Minibinder design against a bacterial DUF4410 domain-containing protein

The target was a bacterial protein containing a DUF4410 domain. Its binding site lay mainly along a helix near the C-terminus, with neighbouring residues from other helices, a strand and loops. The starting design was a minibinder of 66 residues that faced this site with two helices.

Target sequence: MTIRTIPSLLLLGLTGITACAGGAGTTRPVRERTIELPGGQLETSYRPDARGVRDRIEAPVDAVRAALVDAYEELGFGVDDVSETRVVTPFFRIRGQLYDGEPNSRYLSCGTEATGQRTADLVQDVRFRMLTVLTGTDGATDVETRIEGEARRPGRSEAPVACTGTGVLEHRVNVRVMAGLAVGAG

Starting binder sequence: MKIDEDEDFTDEERIQLELYVEEMERINKKFGYGPESRKKILRFLEMIGKVVSDRVLDALKRYFFQ

A model of the two together, with the target as the first chain:
């Protein structure tokens, strides 16, 4: 009987309705962030707890900012802009599919190809910059470090593919800052 | 390495351990594998010990001090 089949659909509908209502109480909206790159803006889906690498460094914000500038210089990225709350690198360009002797996909996520291969390992021209936001609180500094990047597929005139960090480079920057503070003038 | 023998670490913890070890070795190379580098590594461990788990910190100490 078609009516008996409908009870199963009603259960799925009630489950869907309950999930929507429960979702309103437990589901957090995905933050959309505009990533501004030379040549235009890119929209990307962003979860605040998944986007940047966050750390708390037990040092005053001025000391952390100085150590962060030194870290970016020592890592070879340089520094493009420094403010009270931000340090931003210029764009760094990777020509090829290796960075620091590792596949690009160790450091960057540029999506997945239809074959299941990671796009970062198939592109020939990747550029990215790093950004750290600093918030000073009572002798400590909260930092959030993230990557904004793009990649071009070979032999195509298509728009660049957006890239984000895997966390490895972001963690490396934060660790370098802590090391700089530890080895600095005592 | 000794760090890889502990199967209880998460993938994120393994990445963090690798990065901390890299930095400790970099300090050694920079400051000459002597008392000066040892002092700086101890200050580094003290700083990160405020933000890492006791398990991660203990693993780093075992790696460095054997």
């Amino acid at each position: 009987m078609t009516i008996r089949t409908i009870p199963s659909l009603l259960l799925l509908g009630l489950t869907g309705i309950t999930a929507c209502a429960g979702g309103a109480g437990t589901t957090r909206p995905v933050r959309e962030r505009t990533i501004e790159l030379p040549g235009g803006q890119l929209e990307t889906s962003y979860r605040p707890d998944a986007r940047g690498v966050r750390d708390r460094i037990e040092a005053p914000v001025d000391a952390v900012r100085a150590a962060l500038v030194d870290a970016y210089e020592e890592l070879g990225f340089g520094v493009d802009d420094v403010s009270e709350t931000r340090v931003v690198t210029p764009f760094f360009r990777i020509r090829g599919q290796l960075y620091d002797g590792e596949p690009n996909s160790r450091y960057l996520s540029c999506g997945t190809e239809a074959t299941g291969q990671r796009t970062a390992d198939l592109v020939q021209d990747v550029r990215f910059r790093m950004l750290t936001v600093l918030t000073g609180t009572d002798g400590a500094t909260d930092v959030e470090t993230r990557i904004e990047g793009e990649a071009r597929r070979p032999g195509r005139s298509e728009a660049p593919v957006a890239c984000t960090g895997t966390g490895v480079l972001e963690h490396r920057v934060n660790v370098r800052v802590m090391a700089g503070l530890a080895v600095g003038a005592g | 390495m000794k760090i890889d023998e502990d199967e209880d670490f998460t993938d994120e913890e393994r990445i963090q351990l690798e990065l901390y070890v890299e930095e400790m070795e970099r300090i050694n190379k920079k400051f000459g594998y002597g008392p000066e580098s040892r002092k700086k590594i101890l200050r580094f461990l003290e700083m990160i010990g405020k933000v890492v788990s006791d398990r991660v910190l203990d693993a780093l100490k075992r790696y460095f001090f054997q």

Binder helix 1 ran along the target from V168 to V183, while helix 2 lay against the stretch from V175 to V183 and reached target E58. All structures and binding changes here were computed by a predictive model, and none was measured. Mutations always refer to the binder, and each candidate was compared with the parent, the best design up to that point.

Candidate 1. M47I changed a helix 2 methionine that rested on target M178 and L181. Introducing it was predicted to raise binding to the target. The isoleucine kept both contacts and added target A182 as the binder shifted position. A shorter, branched and less flexible side chain probably fitted this nonpolar patch more snugly. M47I was carried forward into the parent.

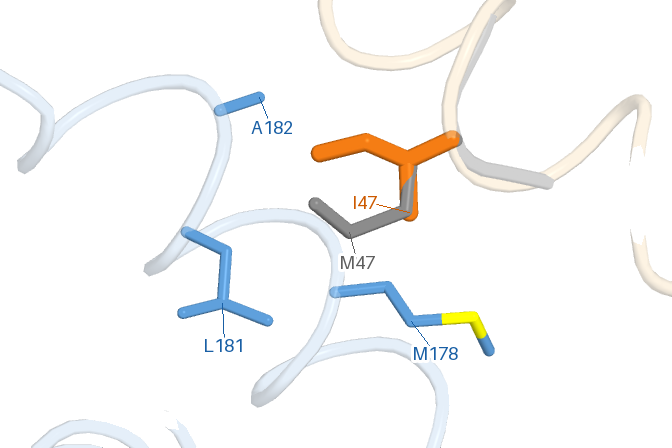
M47I beside target M178, L181 and A182, with the old binder overlaid on the new pose, the old side chain in gray, the new one in orange and target residues in blue. In every panel, a dashed line is a polar contact in that particular model; some don't hold up in repeat predictions, and the text doesn't count them.

Candidate 2. E12H/R43E replaced a helix 1 glutamate with no stable target contact and a helix 2 arginine that lay against target A182 and A185. Per the model, the pair probably lowered affinity. H12 packed against target H171 and hydrogen-bonded to it, but E43 retained only A182, and binder F44 lost its own contact with that alanine. A negative charge may have been unwelcome near the exposed backbone carbonyls at the end of the target helix, although the two mutations were not separated. The parent was kept.

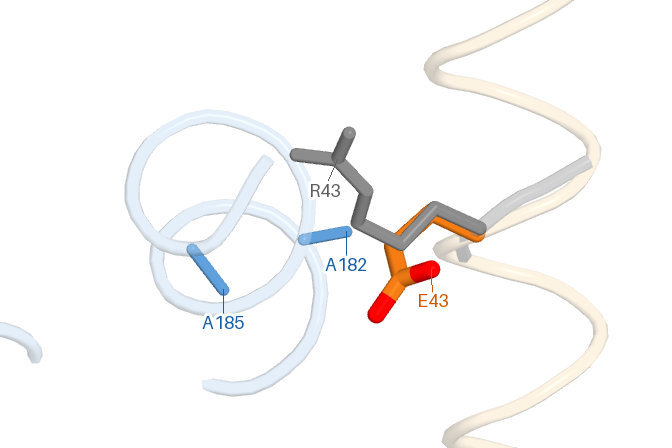
R43E near target A182 and A185, with the old binder overlaid on the new pose.

Candidate 3. L19R put an arginine in place of the helix 1 leucine that packed against target H171 and R172. The predicted call was reduced binding. R19 still touched R172 but no longer H171, and its positive charge sat close to both R106 and R172 of the target. The salt bridge from binder E22 to R172 also disappeared. Repulsion from this already positive part of the target was the likely cause, and the mutation was dropped.

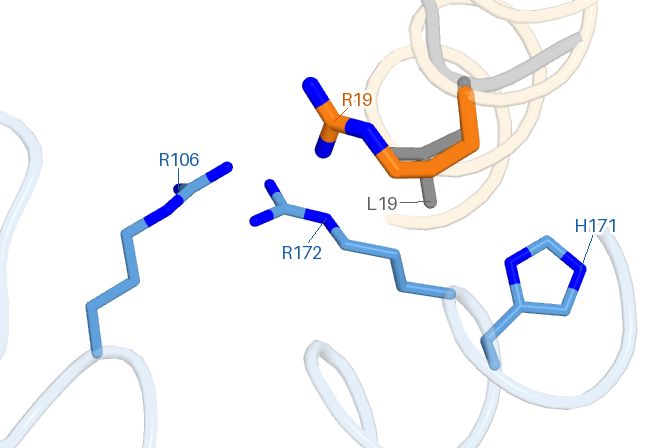
L19R among target R106, H171 and R172, with the old binder overlaid on the new pose.

Candidate 4. Q16V/F44Q altered a helix 1 glutamine touching target H171 and a helix 2 phenylalanine that covered target V175, M178, A179 and A182. With the parent as the baseline, predicted affinity fell sharply. V16 stayed on H171, whereas Q44 reached only the two alanines. Binder E12 and I15 gained contacts with H171, but E23 stopped packing on target R176, I27 left target V183, and K40 lost a hydrogen bond to the V183 backbone. Replacing a large aromatic ring with a polar amide in the middle of a hydrophobic surface seemed the likelier cause, though Q16V may have contributed. Neither mutation was kept.

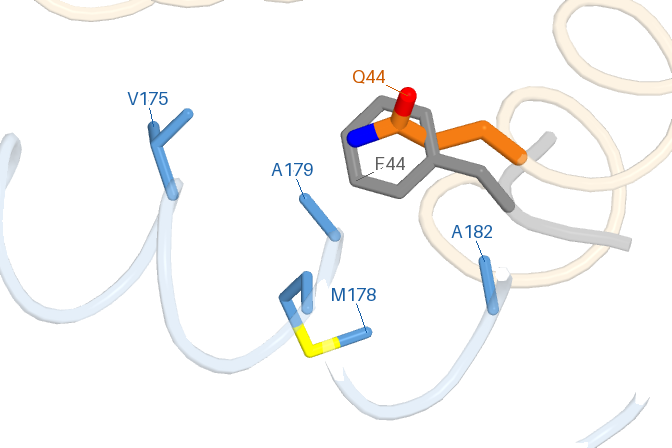
F44Q facing target V175, M178, A179 and A182.

Candidate 5. D4L changed an aspartate in the binder's N-terminal loop that had no lasting contact with the target. The prediction rated it neutral for binding. The leucine did not settle on the target either, so the added hydrophobic surface presumably had nothing to bury against. The parent stayed as it was.

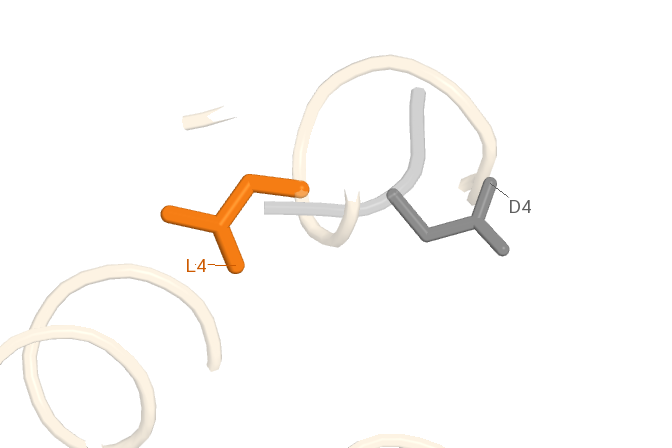
D4L with the old binder overlaid on the new pose and no target residue near enough to be drawn.

Candidate 6. R43V returned to the arginine lying against target A182 and A185. The resulting binder was predicted to be about as potent as the parent. The valine held on to A182 and gave up A185, which suggested that neither the length nor the positive charge of the arginine was essential. Read alongside candidate 2, this position appeared to accept a small neutral residue, with an acidic one still in doubt. R43 was retained.

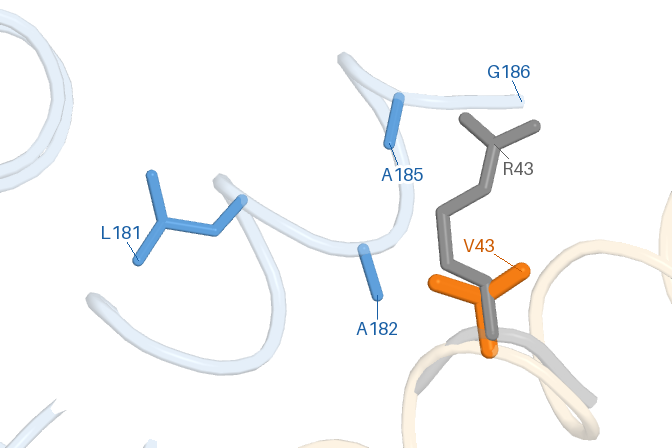
R43V near target L181, A182, A185 and G186.

Candidate 7. L19F/E23D enlarged the leucine on target H171 and R172 and shortened a helix 1 glutamate that packed against target V175, R176 and A179 while forming a salt bridge with R176. Introducing the pair was predicted to lower binding greatly. The model could not place this binder on the target with confidence, so no new contacts could be read. Aspartate keeps the charge but has less reach and favors helices less, and it may have failed to both pack and pair with R176. This candidate alone could not exclude an effect of the bulkier F19. Both mutations were discarded.

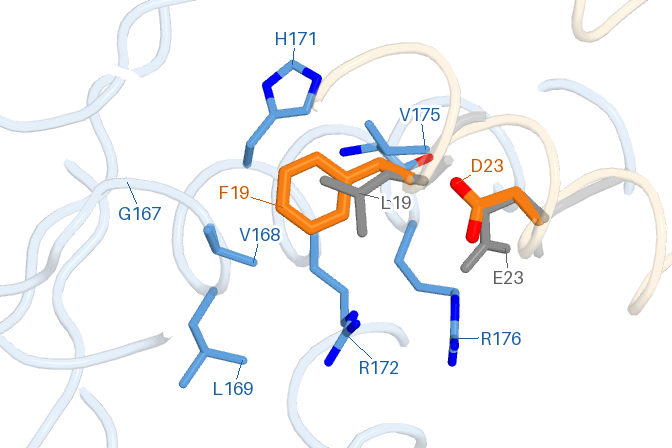
L19F/E23D overlaid on the earlier design's pose, near target V168, H171, R172, V175 and R176.

Candidate 8. I27L swapped the helix 1 isoleucine resting on target V183 for its isomer. According to the model, this probably left affinity unchanged. L27 only grazed target A179 and V183, and binder F44 lost contact with target A182. The small losses had no evident cost, perhaps because a nonpolar residue of the same size still occupied this edge of the interface. The parent kept I27.

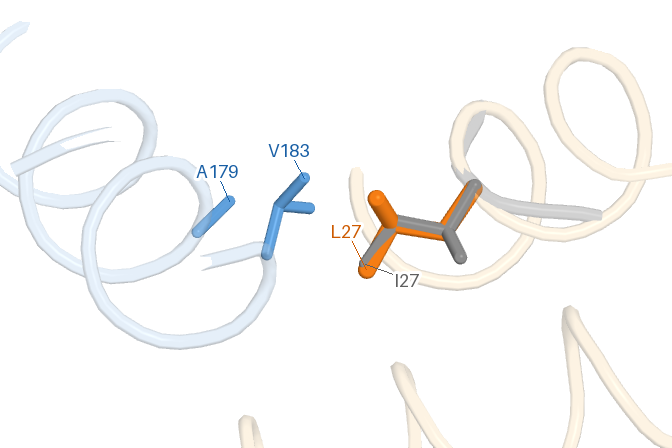
I27L beside target A179 and V183, with the old binder overlaid on the new pose.

Candidate 9. R26F/K50R changed a helix 1 arginine that formed a salt bridge with target E74 and lay against the like-charged target R176, together with a helix 2 lysine that packed and paired with target E58. The predicted call was a large reduction in binding. R50 preserved the interactions with E58. F26 packed on R176 but could not pair with E74, which binder K30 took up instead. Binder L19 gained target V175, while E23 lost target A179. Removal of R26 was the more plausible cause, with K30 a poor substitute, but neither mutation was tested alone. The parent was unchanged.

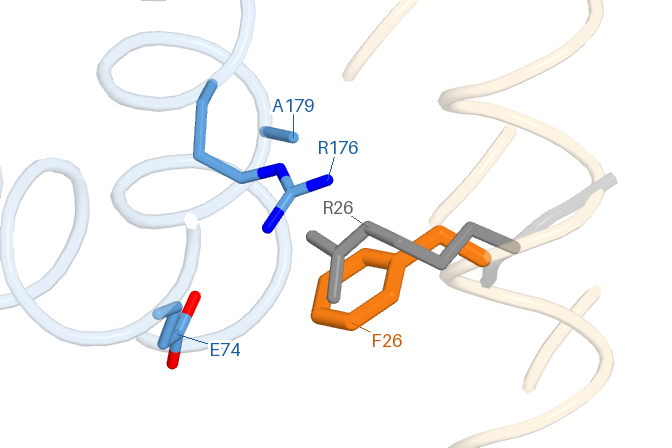
R26F near target E74, R176 and A179.

Candidate 10. Q16L replaced the glutamine that lay against target H171. Relative to the parent, it raised predicted affinity. The leucine also packed on H171, and in the adjusted pose binder E12 hydrogen-bonded to that histidine while L19 extended to target V175. Leucine suits a helix and offers a nonpolar face to the histidine ring, which probably helped seat this end of helix 1. The β-branched valine of candidate 4 had touched H171 too, but its effect could not be told apart from that of F44Q. Q16L joined M47I in the parent.

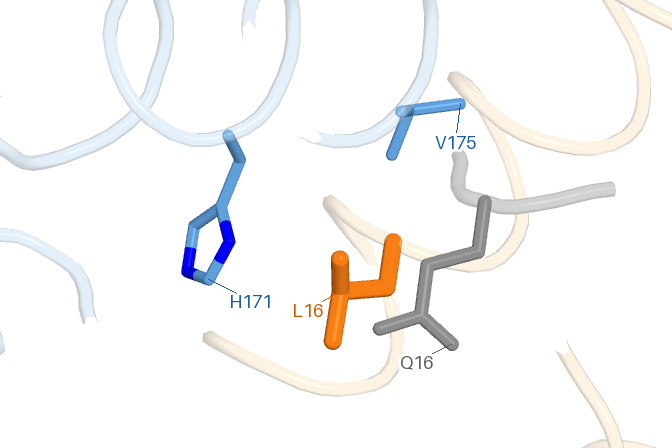
Q16L beside target H171 and V175.

Candidate 11. R26K/I47E changed the arginine that paired with target E74 and lay on R176, and the isoleucine that covered target M178, L181 and A182. In the prediction, this was a heavy loss for binding. Neither K26 nor E47 maintained contact with the target. Binder I48 and V51 also came off M178, and E23 came off target V175. A carboxylate is costly to bury on a hydrophobic patch and probably pushed helix 2 away, while lysine's positive charge did not preserve the E74 salt bridge. Either change could have been damaging, and both were dropped.

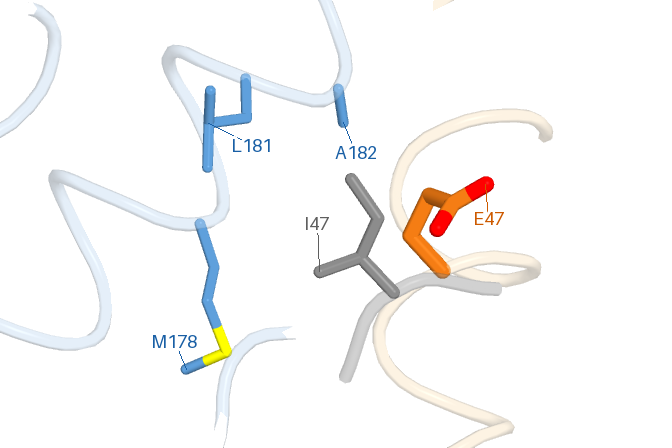
I47E facing target M178, L181 and A182.

Candidate 12. K50H replaced the lysine that, in the current parent, packed against target E58. The model left this binder about as potent as the parent. H50 lay against E58 as well, binder V51 gained target D55, and R43 lost target A185. A full positive charge therefore seemed unnecessary at this peripheral position. The mutation was not adopted.

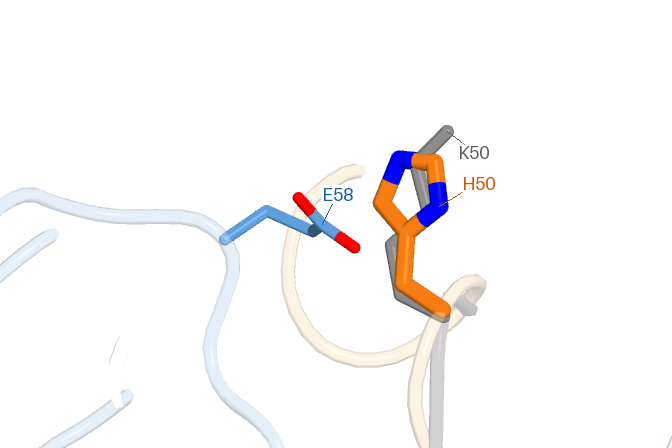
K50H beside target E58, with the old binder overlaid on the new pose.

Candidate 13. L19F/E22L changed the leucine now touching target H171, R172 and V175, and the helix 1 glutamate that formed a salt bridge with R172. Introducing both was predicted to leave binding intact. F19 kept the leucine's contacts and added target V168, whereas L22 only brushed R172. The extra packing may have offset the missing salt bridge, or both effects may have been small. Phenylalanine could evidently fit at position 19 in this setting, which pointed toward E23D as the problem in candidate 7. The parent was kept.

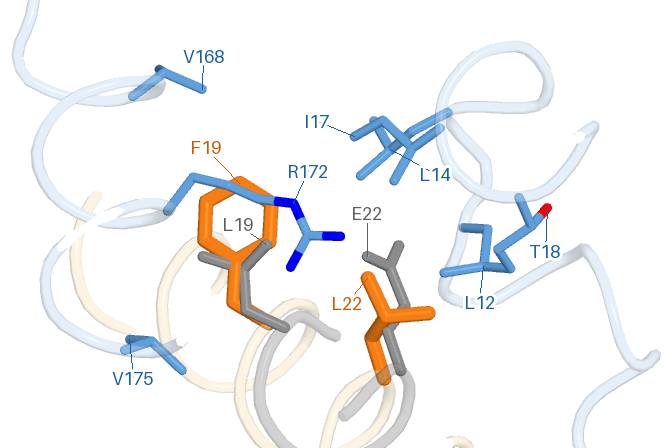
L19F/E22L near target L12, L14, I17, T18, V168, R172 and V175.

Candidate 14. E23L removed the glutamate that packed on target V175, R176 and A179 and paired with R176. Per the model, it probably lowered affinity severely. As in candidate 7, no reliable binding arrangement emerged, this time from a single mutation. Leucine offered nonpolar bulk without the charge, and aspartate had offered the charge on a shorter side chain. Together they suggested that target R176 needed a carboxylate held at glutamate's length. E23 stayed.

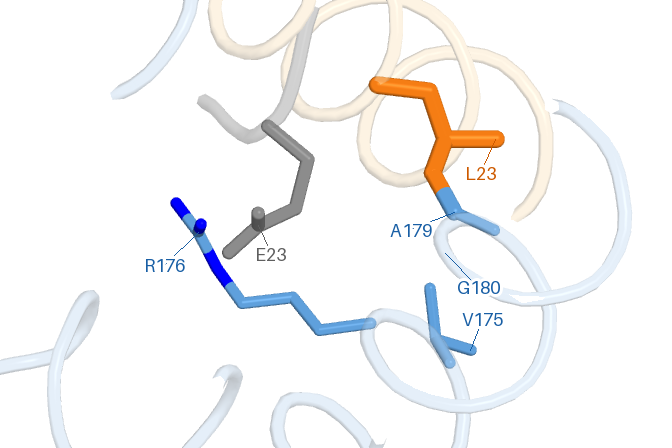
E23L near target V175, R176, A179 and G180.

Candidate 15. E18Y replaced a helix 1 glutamate that formed a salt bridge with target R106. The predicted call was no real change in binding. The tyrosine packed instead on target I35 and L37, and binder I3, D11 and I15 picked up target I35, P38 and L42, respectively. These contacts brought no net benefit, so they may have been loose or merely made up for the lost charge pair. The mutation was not carried forward.

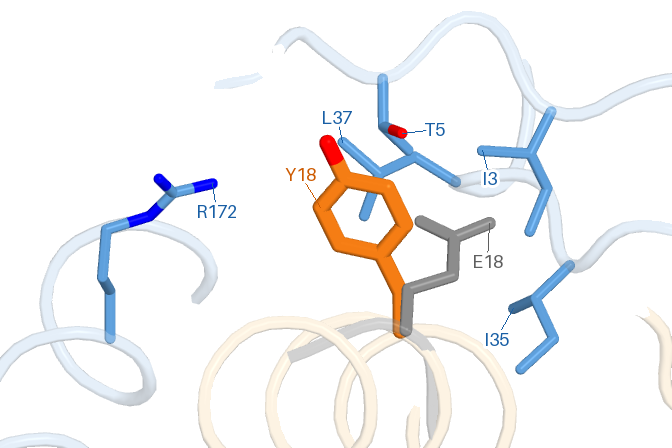
E18Y near target I3, T5, I35, L37 and R172, with the old binder overlaid on the new pose.

Candidate 16. I15L/Y20A changed two helix 1 residues, an isoleucine on target V168 and a tyrosine on target V175. Against the parent as the baseline, the pair raised predicted affinity. L15 reached both V168 and target H171, while A20 made only slight contact with V175. Binder I48 moved onto V175 and V51 gained target D55. In exchange, E18 lost its salt bridge with target R106, E23 lost V175, and F44 lost target A182. Leucine may have fitted better by H171, and removing the tyrosine ring may have let helix 2 settle closer, but neither could be credited alone. Both mutations entered the parent.

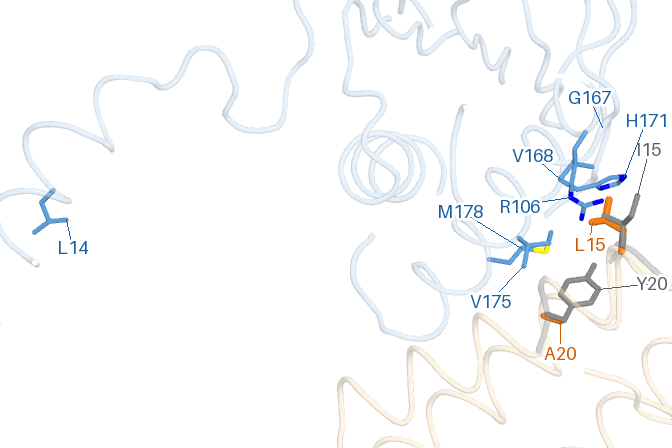
I15L/Y20A near target R106, V168, H171, V175 and M178.

Candidate 17. V51A trimmed a helix 2 valine that touched target D55 and M178. The prediction rated it neutral for binding the target. The alanine kept M178 and lost D55, suggesting that the D55 contact contributed little. The parent kept V51.

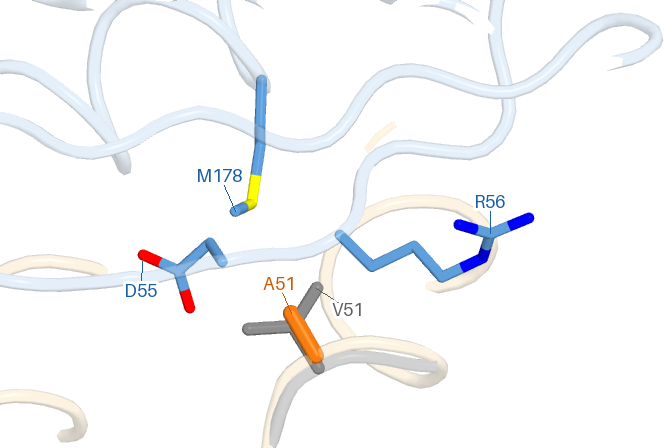
V51A near target D55, R56 and M178.

The best design overall was candidate 16, which carried I15L/Q16L/Y20A/M47I. Its predicted binding was far better than that of the starting design, and its interface was modelled with confidence.

Final binder sequence: MKIDEDEDFTDEERLLLELAVEEMERINKKFGYGPESRKKILRFLEIIGKVVSDRVLDALKRYFFQ

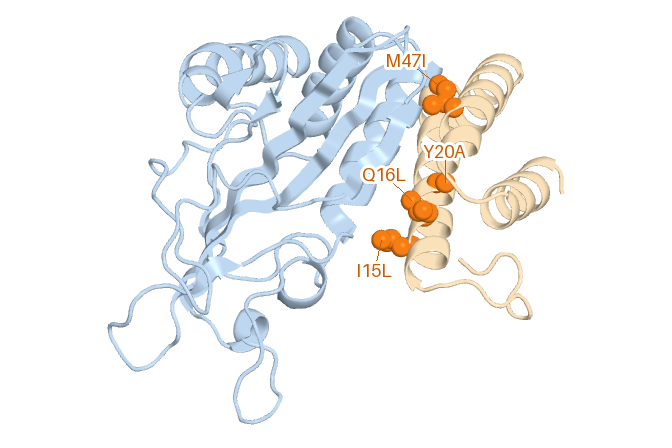
The whole final complex, with the target in pale blue, the binder in pale orange and the side chains that differ from the start as orange spheres.

The predictions favored a binder that covered the nonpolar face of the target helix and matched the charges beside it. On helix 2, F44, I47 and I48 together covered target V175, M178, A179, L181 and A182, with isoleucine preferred to methionine at position 47. On helix 1, leucines at 15, 16 and 19 surrounded target H171, and phenylalanine was also tolerated at 19 alongside E22L. A small residue at 20 was favored in combination with L15. Among the charged positions, the clearest preference was for glutamate at 23 opposite target R176. Arginine at 26 opposite target E74 also looked worth keeping, although it was only ever changed along with another residue.

The predictions argued against shortening or neutralizing E23 and against a positive charge at 19, near target R106 and R172. Less directly, because the evidence came from paired mutations, they argued against polar or acidic residues at 44 and 47, and possibly an acid at 43. The salt bridges from binder E18 and E22 appeared replaceable, and the single substitutions tried at positions 4, 27, 43, 50 and 51 made little predicted difference.